# Redesigning a minibinder against the mini-circle protein

The target is the mini-circle protein of Actinomycetes, possibly a single domain of it. Its binding site combines helices and loops, offering hydrophobic patches, exposed backbone, histidines and arginines.

Target sequence: MITVEQYLHFTGQALDGMADTVRDLGADRACRTPIPGVSSPYALLTHCLGVIDYWAGELVAGRPAHRDRESEFTAAGPVEPLLARVERTKAALERDVRQADLRAPLRAEPDSTFLGPGIPLDQGAALLHVYEELAQHHGHVDMLRAVIERGTA

The starting binder has 66 residues and two helices: MSSEEREEKRKEREELRKQIRPAAAEYLKYARMVADNPGSKELEEKEFEALVKLVILLDKLMKLEG

Here is the predicted structure of the unmutated complex.
């Protein structure tokens, strides 16, 4: 069984990596869609925060997320408020994880995933899905940075 | 999400995964050739084109869930 400290280390590493990339790029490049129809790094980090708010905040901890998933993929704006949101979300995630009962049911049925393992989802599975999304999009953001930097030399 | 929408996303995921494997192989091919031939603008352009194709597919795949 993984520990809370192990979980927070790996989720924090992915979030910090994406946050560092957005900071390094600055608002103009972080909000760029370097290929039509592809997400920006800014939008992907916003999406990751929405994932945490919903899958941990609402489904595990019971705080309504009021999530607008579609708007996440077109998010744009100043970097500093987004990075401040990252820090608040990390703090909330830590509290949610420390209070979670990993084998307890979710507090609501998730409406977005069908692609799970074919077994009932519990609070541990929701937190695993949070990490799955963060790690995936951390690599995703790194690839977008490479495209942005190549195209804006 | 309706059962029809869920099935459409499942099929889209499978189709994207089938396309991603050869796109990733093509990118890795050109990335290797660029490393072996520093300064070749022709190979750098082919590598970039392969990267763009791969990134388009990955972006679509990674946004199906979350």
């Amino acid at each position: 069984m993984i520990t809370v400290e192990q979980y927070l280390h790996f989720t924090g590493q992915a979030l910090d990596g994406m946050a560092d990339t957005v900071r390094d790029l600055g608002a103009d490049r972080a909000c760029r869609t370097p290929i039509p129809g592809v997400s920006s790094p800014y939008a992907l980090l916003t999406h990751c925060l929405g994932v945490i708010d919903y899958w941990a905040g609402e489904l595990v901890a019971g705080r309504p997320a009021h999530r607008d998933r579609e708007s996440e993929f077109t998010a744009a704006g100043p970097v500093e408020p987004l990075l401040a949101r990252v820090e608040r979300t990390k703090a909330a995630l830590e509290r949610d994880v420390r209070q979670a009962d990993l084998r307890a049911p979710l507090r609501a049925e998730p409406d977005s995933t069908f692609l799970g393992p074919g077994i009932p989802l519990d609070q541990g599975a929701a937190l695993l899905h949070v990490y799955e999304e963060l790690a995936q999009h951390h690599g995703h953001v790194d690839m977008l940075r490479a495209v942005i930097e190549r195209g804006t030399a | 999400m309706s059962s029809e929408e869920r099935e459409e996303k499942r099929k889209e995921r499978e189709e994207l995964r089938k396309q991603i494997r050869p796109a990733a192989a093509e990118y890795l091919k050109y990335a290797r050739m660029v490393a072996d031939n520093p300064g070749s603008k022709e190979l750098e352009e082919k590598e970039f084109e392969a990267l763009v194709k791969l990134v388009i597919l990955l972006d679509k795949l990674m946004k199906l869930e979350g």

All structures and binding outcomes here come from computational prediction, and none from experiment. Mutations always refer to the binder.

## Helix 2 and the C-terminal tail

Round 1 makes Met62Ala near the end of helix 2, where methionine lies against target Gln136 and His140 and its backbone hydrogen-bonds to His137. Predicted affinity rises, and the mutation is kept. Ala62 trades those contacts for a backbone hydrogen bond to target Arg69. A small side chain probably lets the helix end settle more comfortably.

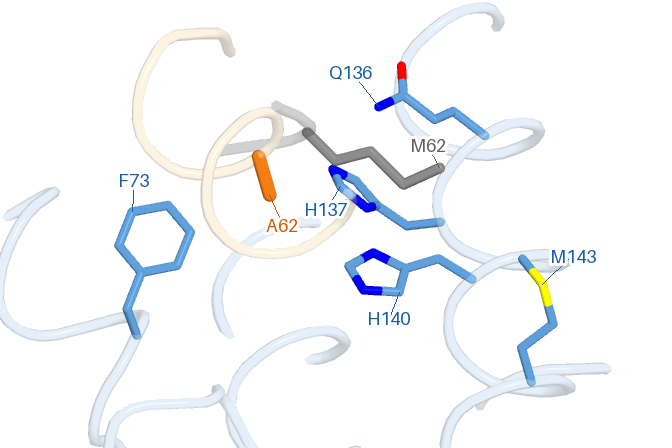
Met62Ala near target Gln136, His137 and His140, with the old side chain gray, the new one orange and target residues blue. Each close-up shows one of several predicted models, with close polar atoms joined by dashes; only those that persist from model to model count as bonds in the text.

Round 2 adds Leu54Thr + Gly66Asp. Leu54 touches target Met143, while the terminal Gly66 bonds through its backbone to target Trp55 and Arg67. The pair comes out ahead in the prediction and is carried forward. Thr54 still meets Met143, while Asp66 rests against target Trp55, Phe114 and Leu115 and hydrogen-bonds to the backbone of Leu115 and Gly116. Binder Arg6 also engages that loop. Firmer anchoring of the tail is a plausible cause, though neither mutation is tested alone.

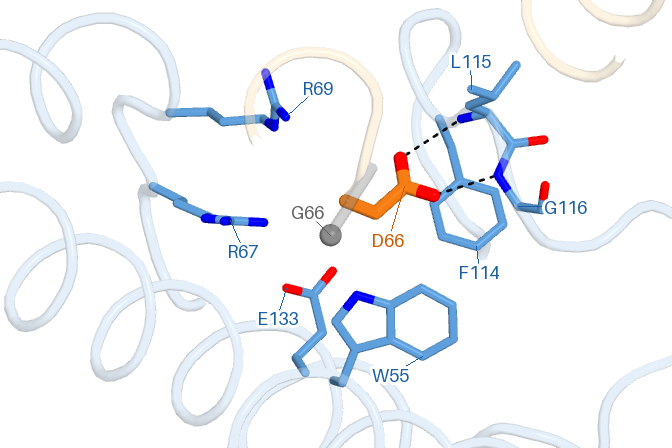
Gly66Asp among target Trp55, Arg67, Arg69, Phe114 and Leu115.

## The loop-facing side of helix 1

Round 3 tries Lys9Leu + Arg13Glu. Both original residues touch target Leu115, and Arg13 also hydrogen-bonds to the backbone of target Gly116. The result is a better predicted binder and becomes the best design so far. Both replacements keep the Leu115 contact, and binder Asp66 gains salt bridges to target Arg67 and Arg69. Leucine may suit its hydrophobic neighbor, and less positive charge may suit an arginine-bearing site, but the effects cannot be separated.

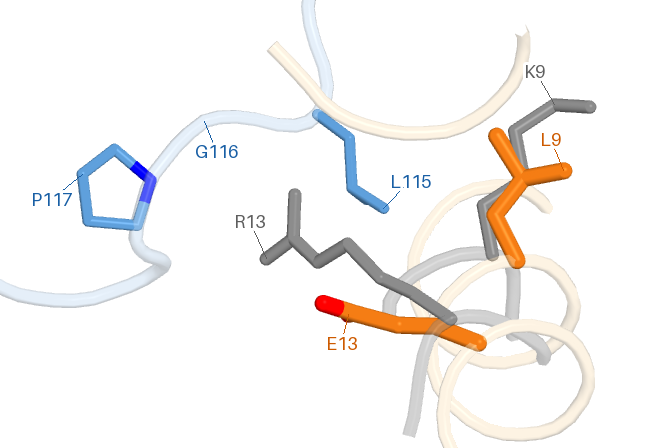
Lys9Leu + Arg13Glu beside target Leu115, Gly116 and Pro117.

## The chain ends and the polar end of helix 2

Round 4 makes Lys63Ser. The lysine lies against target Phe73 and hydrogen-bonds to the backbone of Gly37, while its own backbone bonds to target Arg69. Predicted affinity falls, so lysine stays. Serine retains only the Arg69 bond, probably because it is too short to reach the other partners.

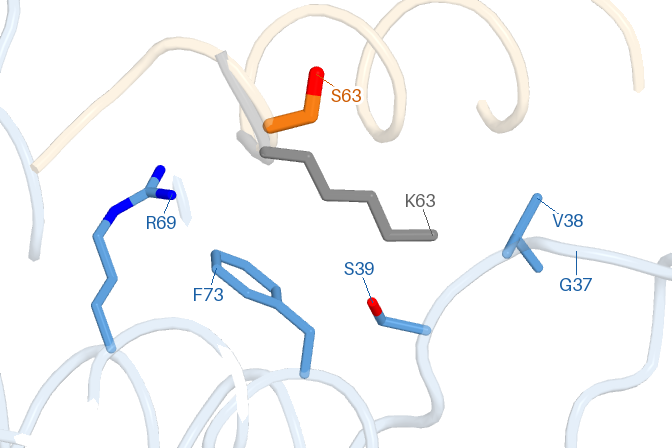
Lys63Ser with target Gly37, Arg69 and Phe73.

Round 5 tests Leu64Val + Asp66Asn. Leu64 only grazes target Arg69 and Leu115, whereas Asp66 pairs with target Arg67 and Arg69 and hydrogen-bonds to Trp55. The variant comes out behind in the prediction and is dropped. Val64 remains peripheral, and Asn66 makes hydrogen bonds but no salt bridges. The lost charge is the likelier cause.

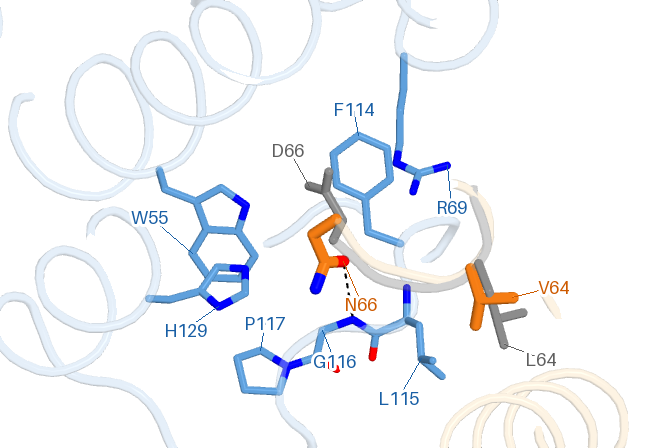
Leu64Val + Asp66Asn near target Trp55, Arg69, Phe114 and Leu115.

Round 6 changes both termini with Met1Glu + Asp66Asn. Met1 touches target Thr113 and bonds through its backbone to Ser112, while Asp66 holds its salt bridges. This is a poorer predicted binder than the best design so far. Glu1 finds no lasting partner, and Asn66 hydrogen-bonds to target Arg69 without pairing charges. Both asparagine variants suggest that the aspartate's charge matters, although neither isolates it.

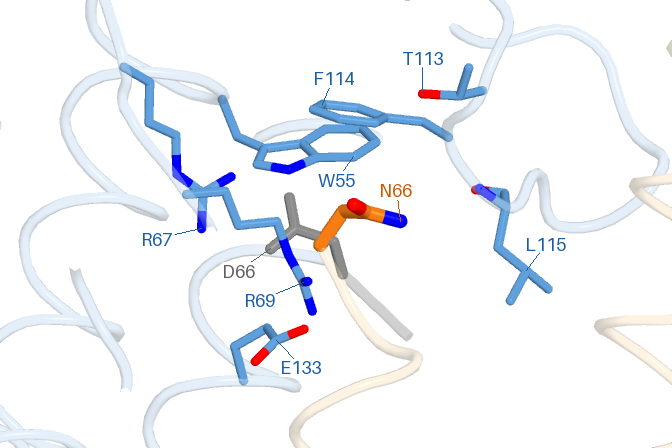
Asp66Asn with target Trp55, Arg67 and Arg69.

Round 7 introduces Asp59Asn + Ala62Asp. Asp59 sits against target Val38 and hydrogen-bonds to the side chain and backbone of Ser39; Ala62 has only its backbone bond to target Arg69. Predicted affinity falls, and neither mutation is kept. Asn59 preserves the aspartate's contacts, while Asp62 reaches target Leu44 and hydrogen-bonds to His137 and His140. Burying a larger, charged group at position 62 may cost more than these bonds return, and the change at 59 may also contribute.

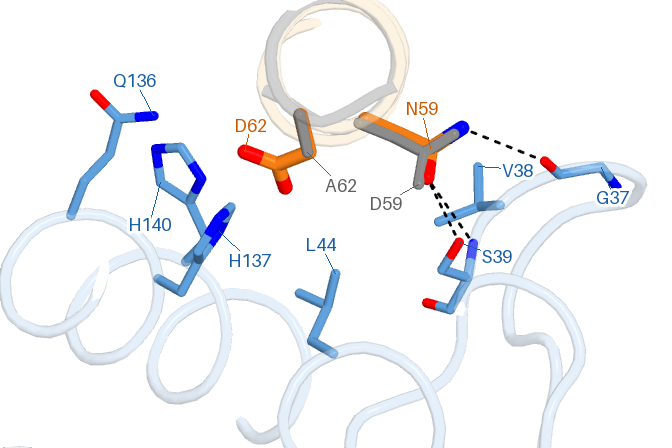
Asp59Asn + Ala62Asp near target Val38, Ser39, Leu44, His137 and His140.

Round 8 makes Asp59Ser alone, at the same contact with target Val38 and Ser39. The prediction puts it behind the best design so far. Serine still reaches Val38 and the backbone of Ser39 but loses the bond to the Ser39 side chain. Aspartate's reach, and perhaps its charge, seem useful here.

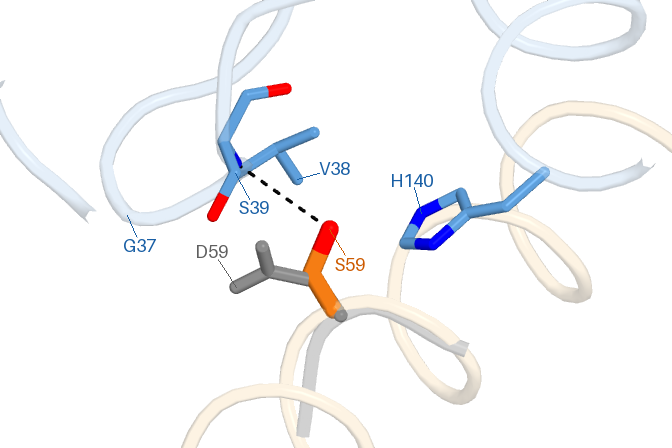
Asp59Ser beside target Gly37, Val38, Ser39 and His140.

Round 9 tries Met1Ser, replacing the residue that meets target Ser112 and Thr113. Predicted affinity is about the same, and Met1 stays. Ser1 makes no persistent contact, which suggests that the N-terminal contacts add little.

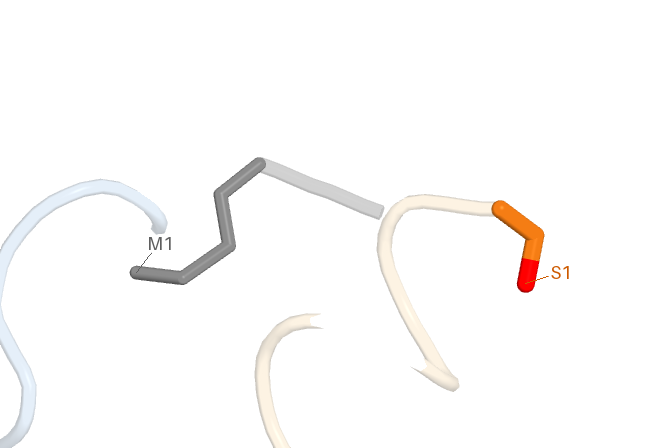
Met1Ser with the old binder overlaid on the new pose and no target residue near enough to draw.

Round 10 combines Asp59Asn + Asp66Tyr, replacing the aspartates that hold target Ser39 and target Arg67 and Arg69, respectively. Predicted affinity falls sharply, and the pair is discarded. Asn59 again keeps its hydrogen bonds. Tyr66 lies against target Tyr54, Phe114 and both arginines and bonds to Asp111, but the salt bridges vanish, as does binder Lys63's bond to target Gly37. Removing both charges while adding a bulky ring probably outweighs the new contacts.

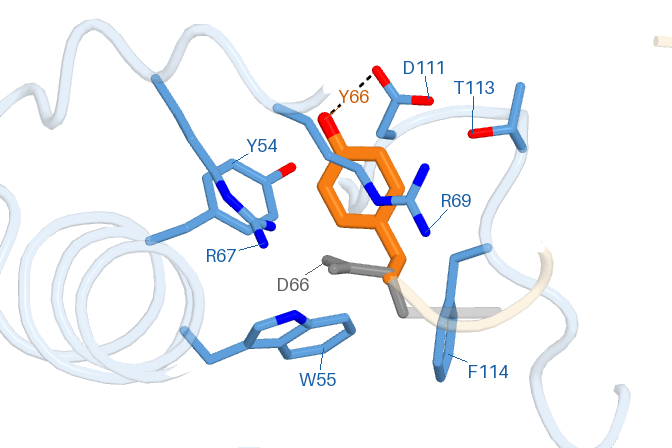
Asp66Tyr among target Tyr54, Arg67, Arg69, Asp111 and Phe114.

## Along both helices

Round 11 makes Leu9Met + Glu44Trp. Leu9 touches target Leu115, and the backbone of Glu44, in helix 2, bonds to target Arg150. The prediction is essentially level, so neither is adopted. Met9 keeps the Leu115 contact and Trp44 leans on Arg150, apparently an even exchange.

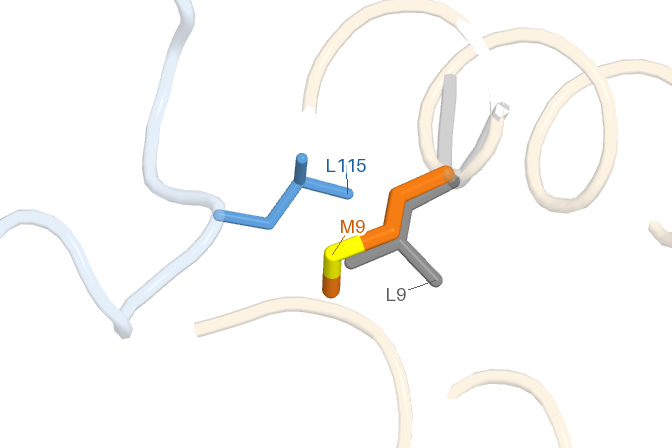
Leu9Met next to target Leu115.

Round 12 tests Arg17Lys + Leu64Val. Arg17, in helix 1, only brushes target Gln136, as Leu64 does target Arg69 and Leu115. Predicted affinity hardly moves, and the best design so far stands. Lys17 has no stable contact and Val64 stays marginal. This tolerance points further toward Asp66Asn as the liability in round 5.

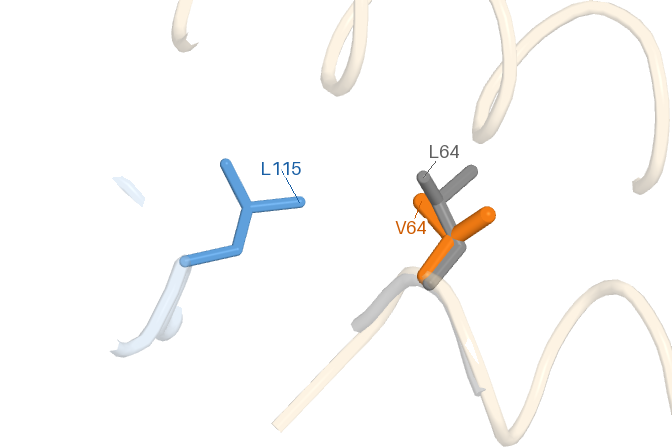
Leu64Val next to target Leu115.

Round 13 introduces Glu13Tyr + Ala62Leu. Glu13 rests on target Leu115, and Ala62 bonds through its backbone to target Arg69. The variant is a far poorer predicted binder and is set aside. Tyr13 still touches Leu115, while Leu62 presses against target Gln136, His137 and His140 and loses the Arg69 bond. Binder Arg6 also loses bonds to target Ser112 and Phe114. Bulk at position 62 may shift the binder, consistent with the methionine and aspartate variants, though tyrosine could share the blame.

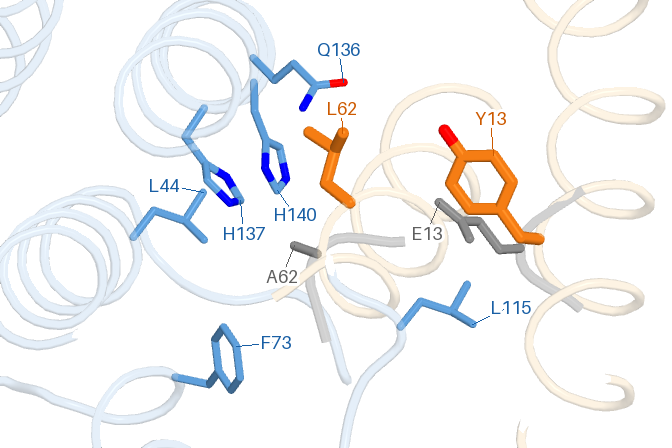
Glu13Tyr + Ala62Leu with target Leu115, Gln136, His137 and His140.

Round 14 tries Phe48Leu + Val52Ile in helix 2. Phe48 covers target Val147 and Arg150, and Val52 meets target Ile35. The designs come out about even in the prediction, so the originals remain. Leu48 keeps only Arg150, while Ile52 reaches both Ile35 and Val147, so one hydrophobic side chain may compensate for the other.

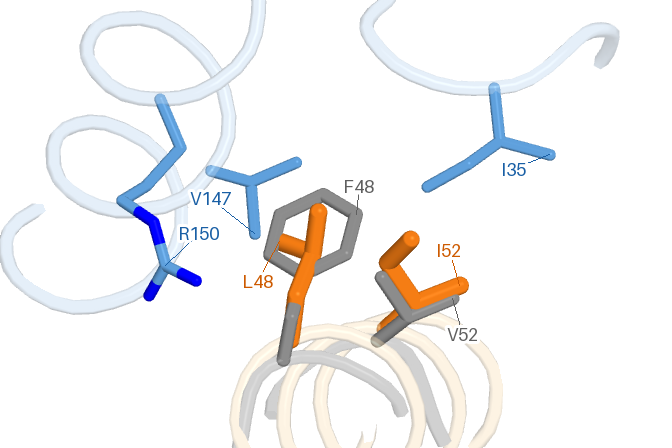
Phe48Leu + Val52Ile against target Ile35, Val147 and Arg150.

Round 15 makes Arg6Tyr in helix 1, where arginine hydrogen-bonds to the backbone of target Ser112, Phe114 and Leu115. Predicted affinity holds steady, and the mutation is not taken up. Tyr6 gives up those bonds and lies against Leu115. Hydrophobic contact may offset the loss, or the bonds may be worth little in competition with water.

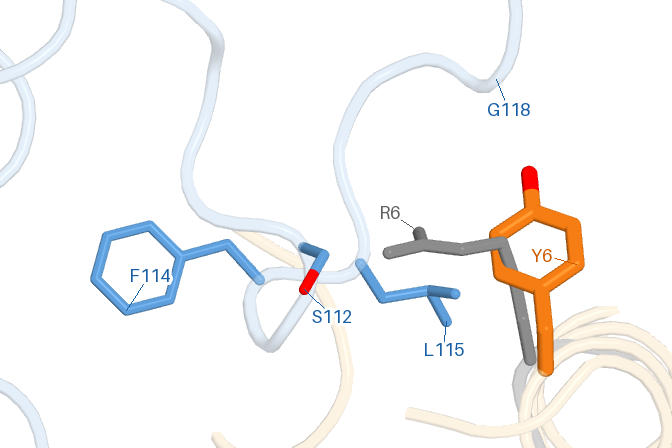
Arg6Tyr by target Ser112, Phe114 and Leu115.

Round 16 tests Leu64Trp, where leucine only skims target Arg69 and Leu115. It comes out behind in the prediction, and leucine is retained. Trp64 forms a backbone-to-backbone hydrogen bond with Leu115, and the contacts do not explain the decline.

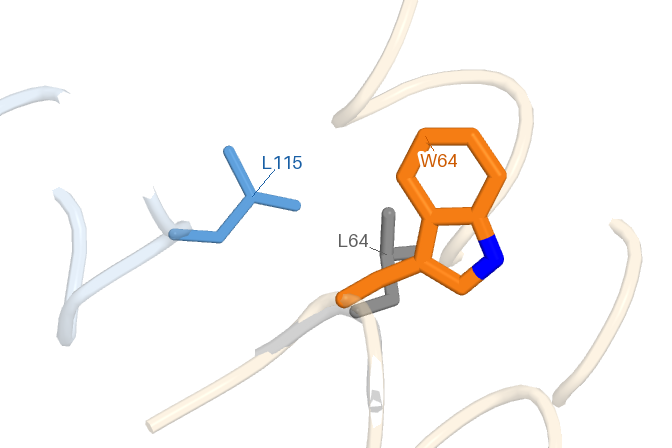
Leu64Trp beside target Leu115.

Round 17 makes Leu58Gln in helix 2, where leucine lies against target His140. Predicted affinity is little changed, leaving the best design so far in place. Glutamine touches the same histidine, so this contact does not seem to need a strictly hydrophobic residue.

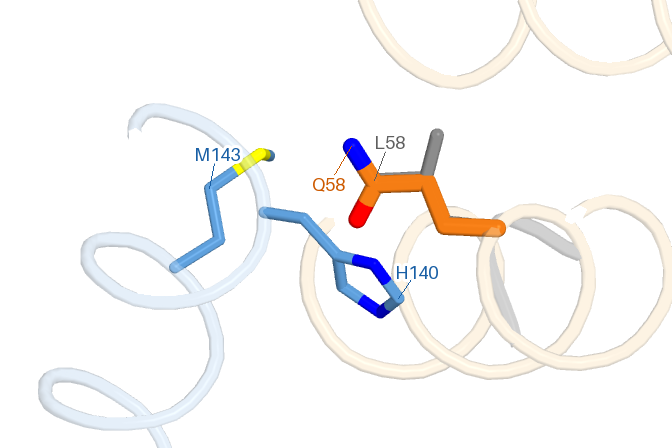
Leu58Gln near target His140 and Met143.

## The whole interface

The overall best design is that of round 3, carrying Lys9Leu + Arg13Glu + Leu54Thr + Met62Ala + Gly66Asp. It is a far better predicted binder than the start, and its interface is modelled with confidence.

Final sequence: MSSEEREELRKEEEELRKQIRPAAAEYLKYARMVADNPGSKELEEKEFEALVKTVILLDKLAKLED

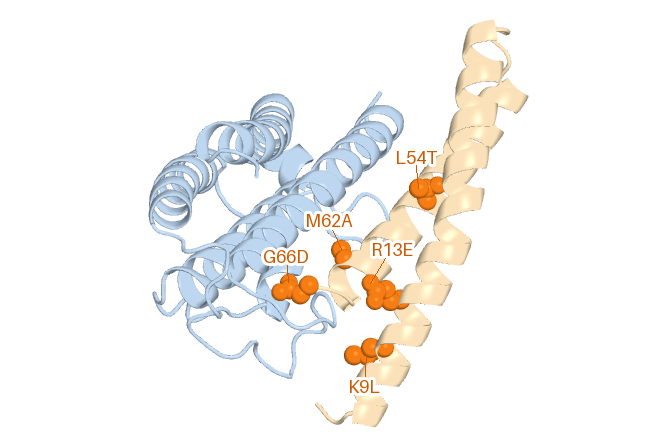
The final complex, with the target pale blue, the binder pale orange and side chains that differ from the start as orange spheres.

The predictions favor a binder anchored by the end of helix 2 and its tail. They prefer aspartate at 59 for target Ser39, a small alanine at 62 beside the target's histidines, and a long lysine at 63 reaching target Gly37 and Phe73. On the evidence of paired mutations, they also prefer aspartate at 66 for target Arg67 and Arg69.

Hydrophobic binder residues at 48, 51, 52, 55 and 56 cover the target patch around Ile35, Met143 and Val147, while helix 1, including Leu9, gathers around target Leu115. Binder positions 1, 6, 9, 17, 44, 48, 52 and 58 each accept an alternative with little predicted change. The predictions argue against enlarging residue 62, shortening 59 or 63 to serine, removing the negative side chain at 66, or placing tryptophan at 64, even when the replacement makes new contacts.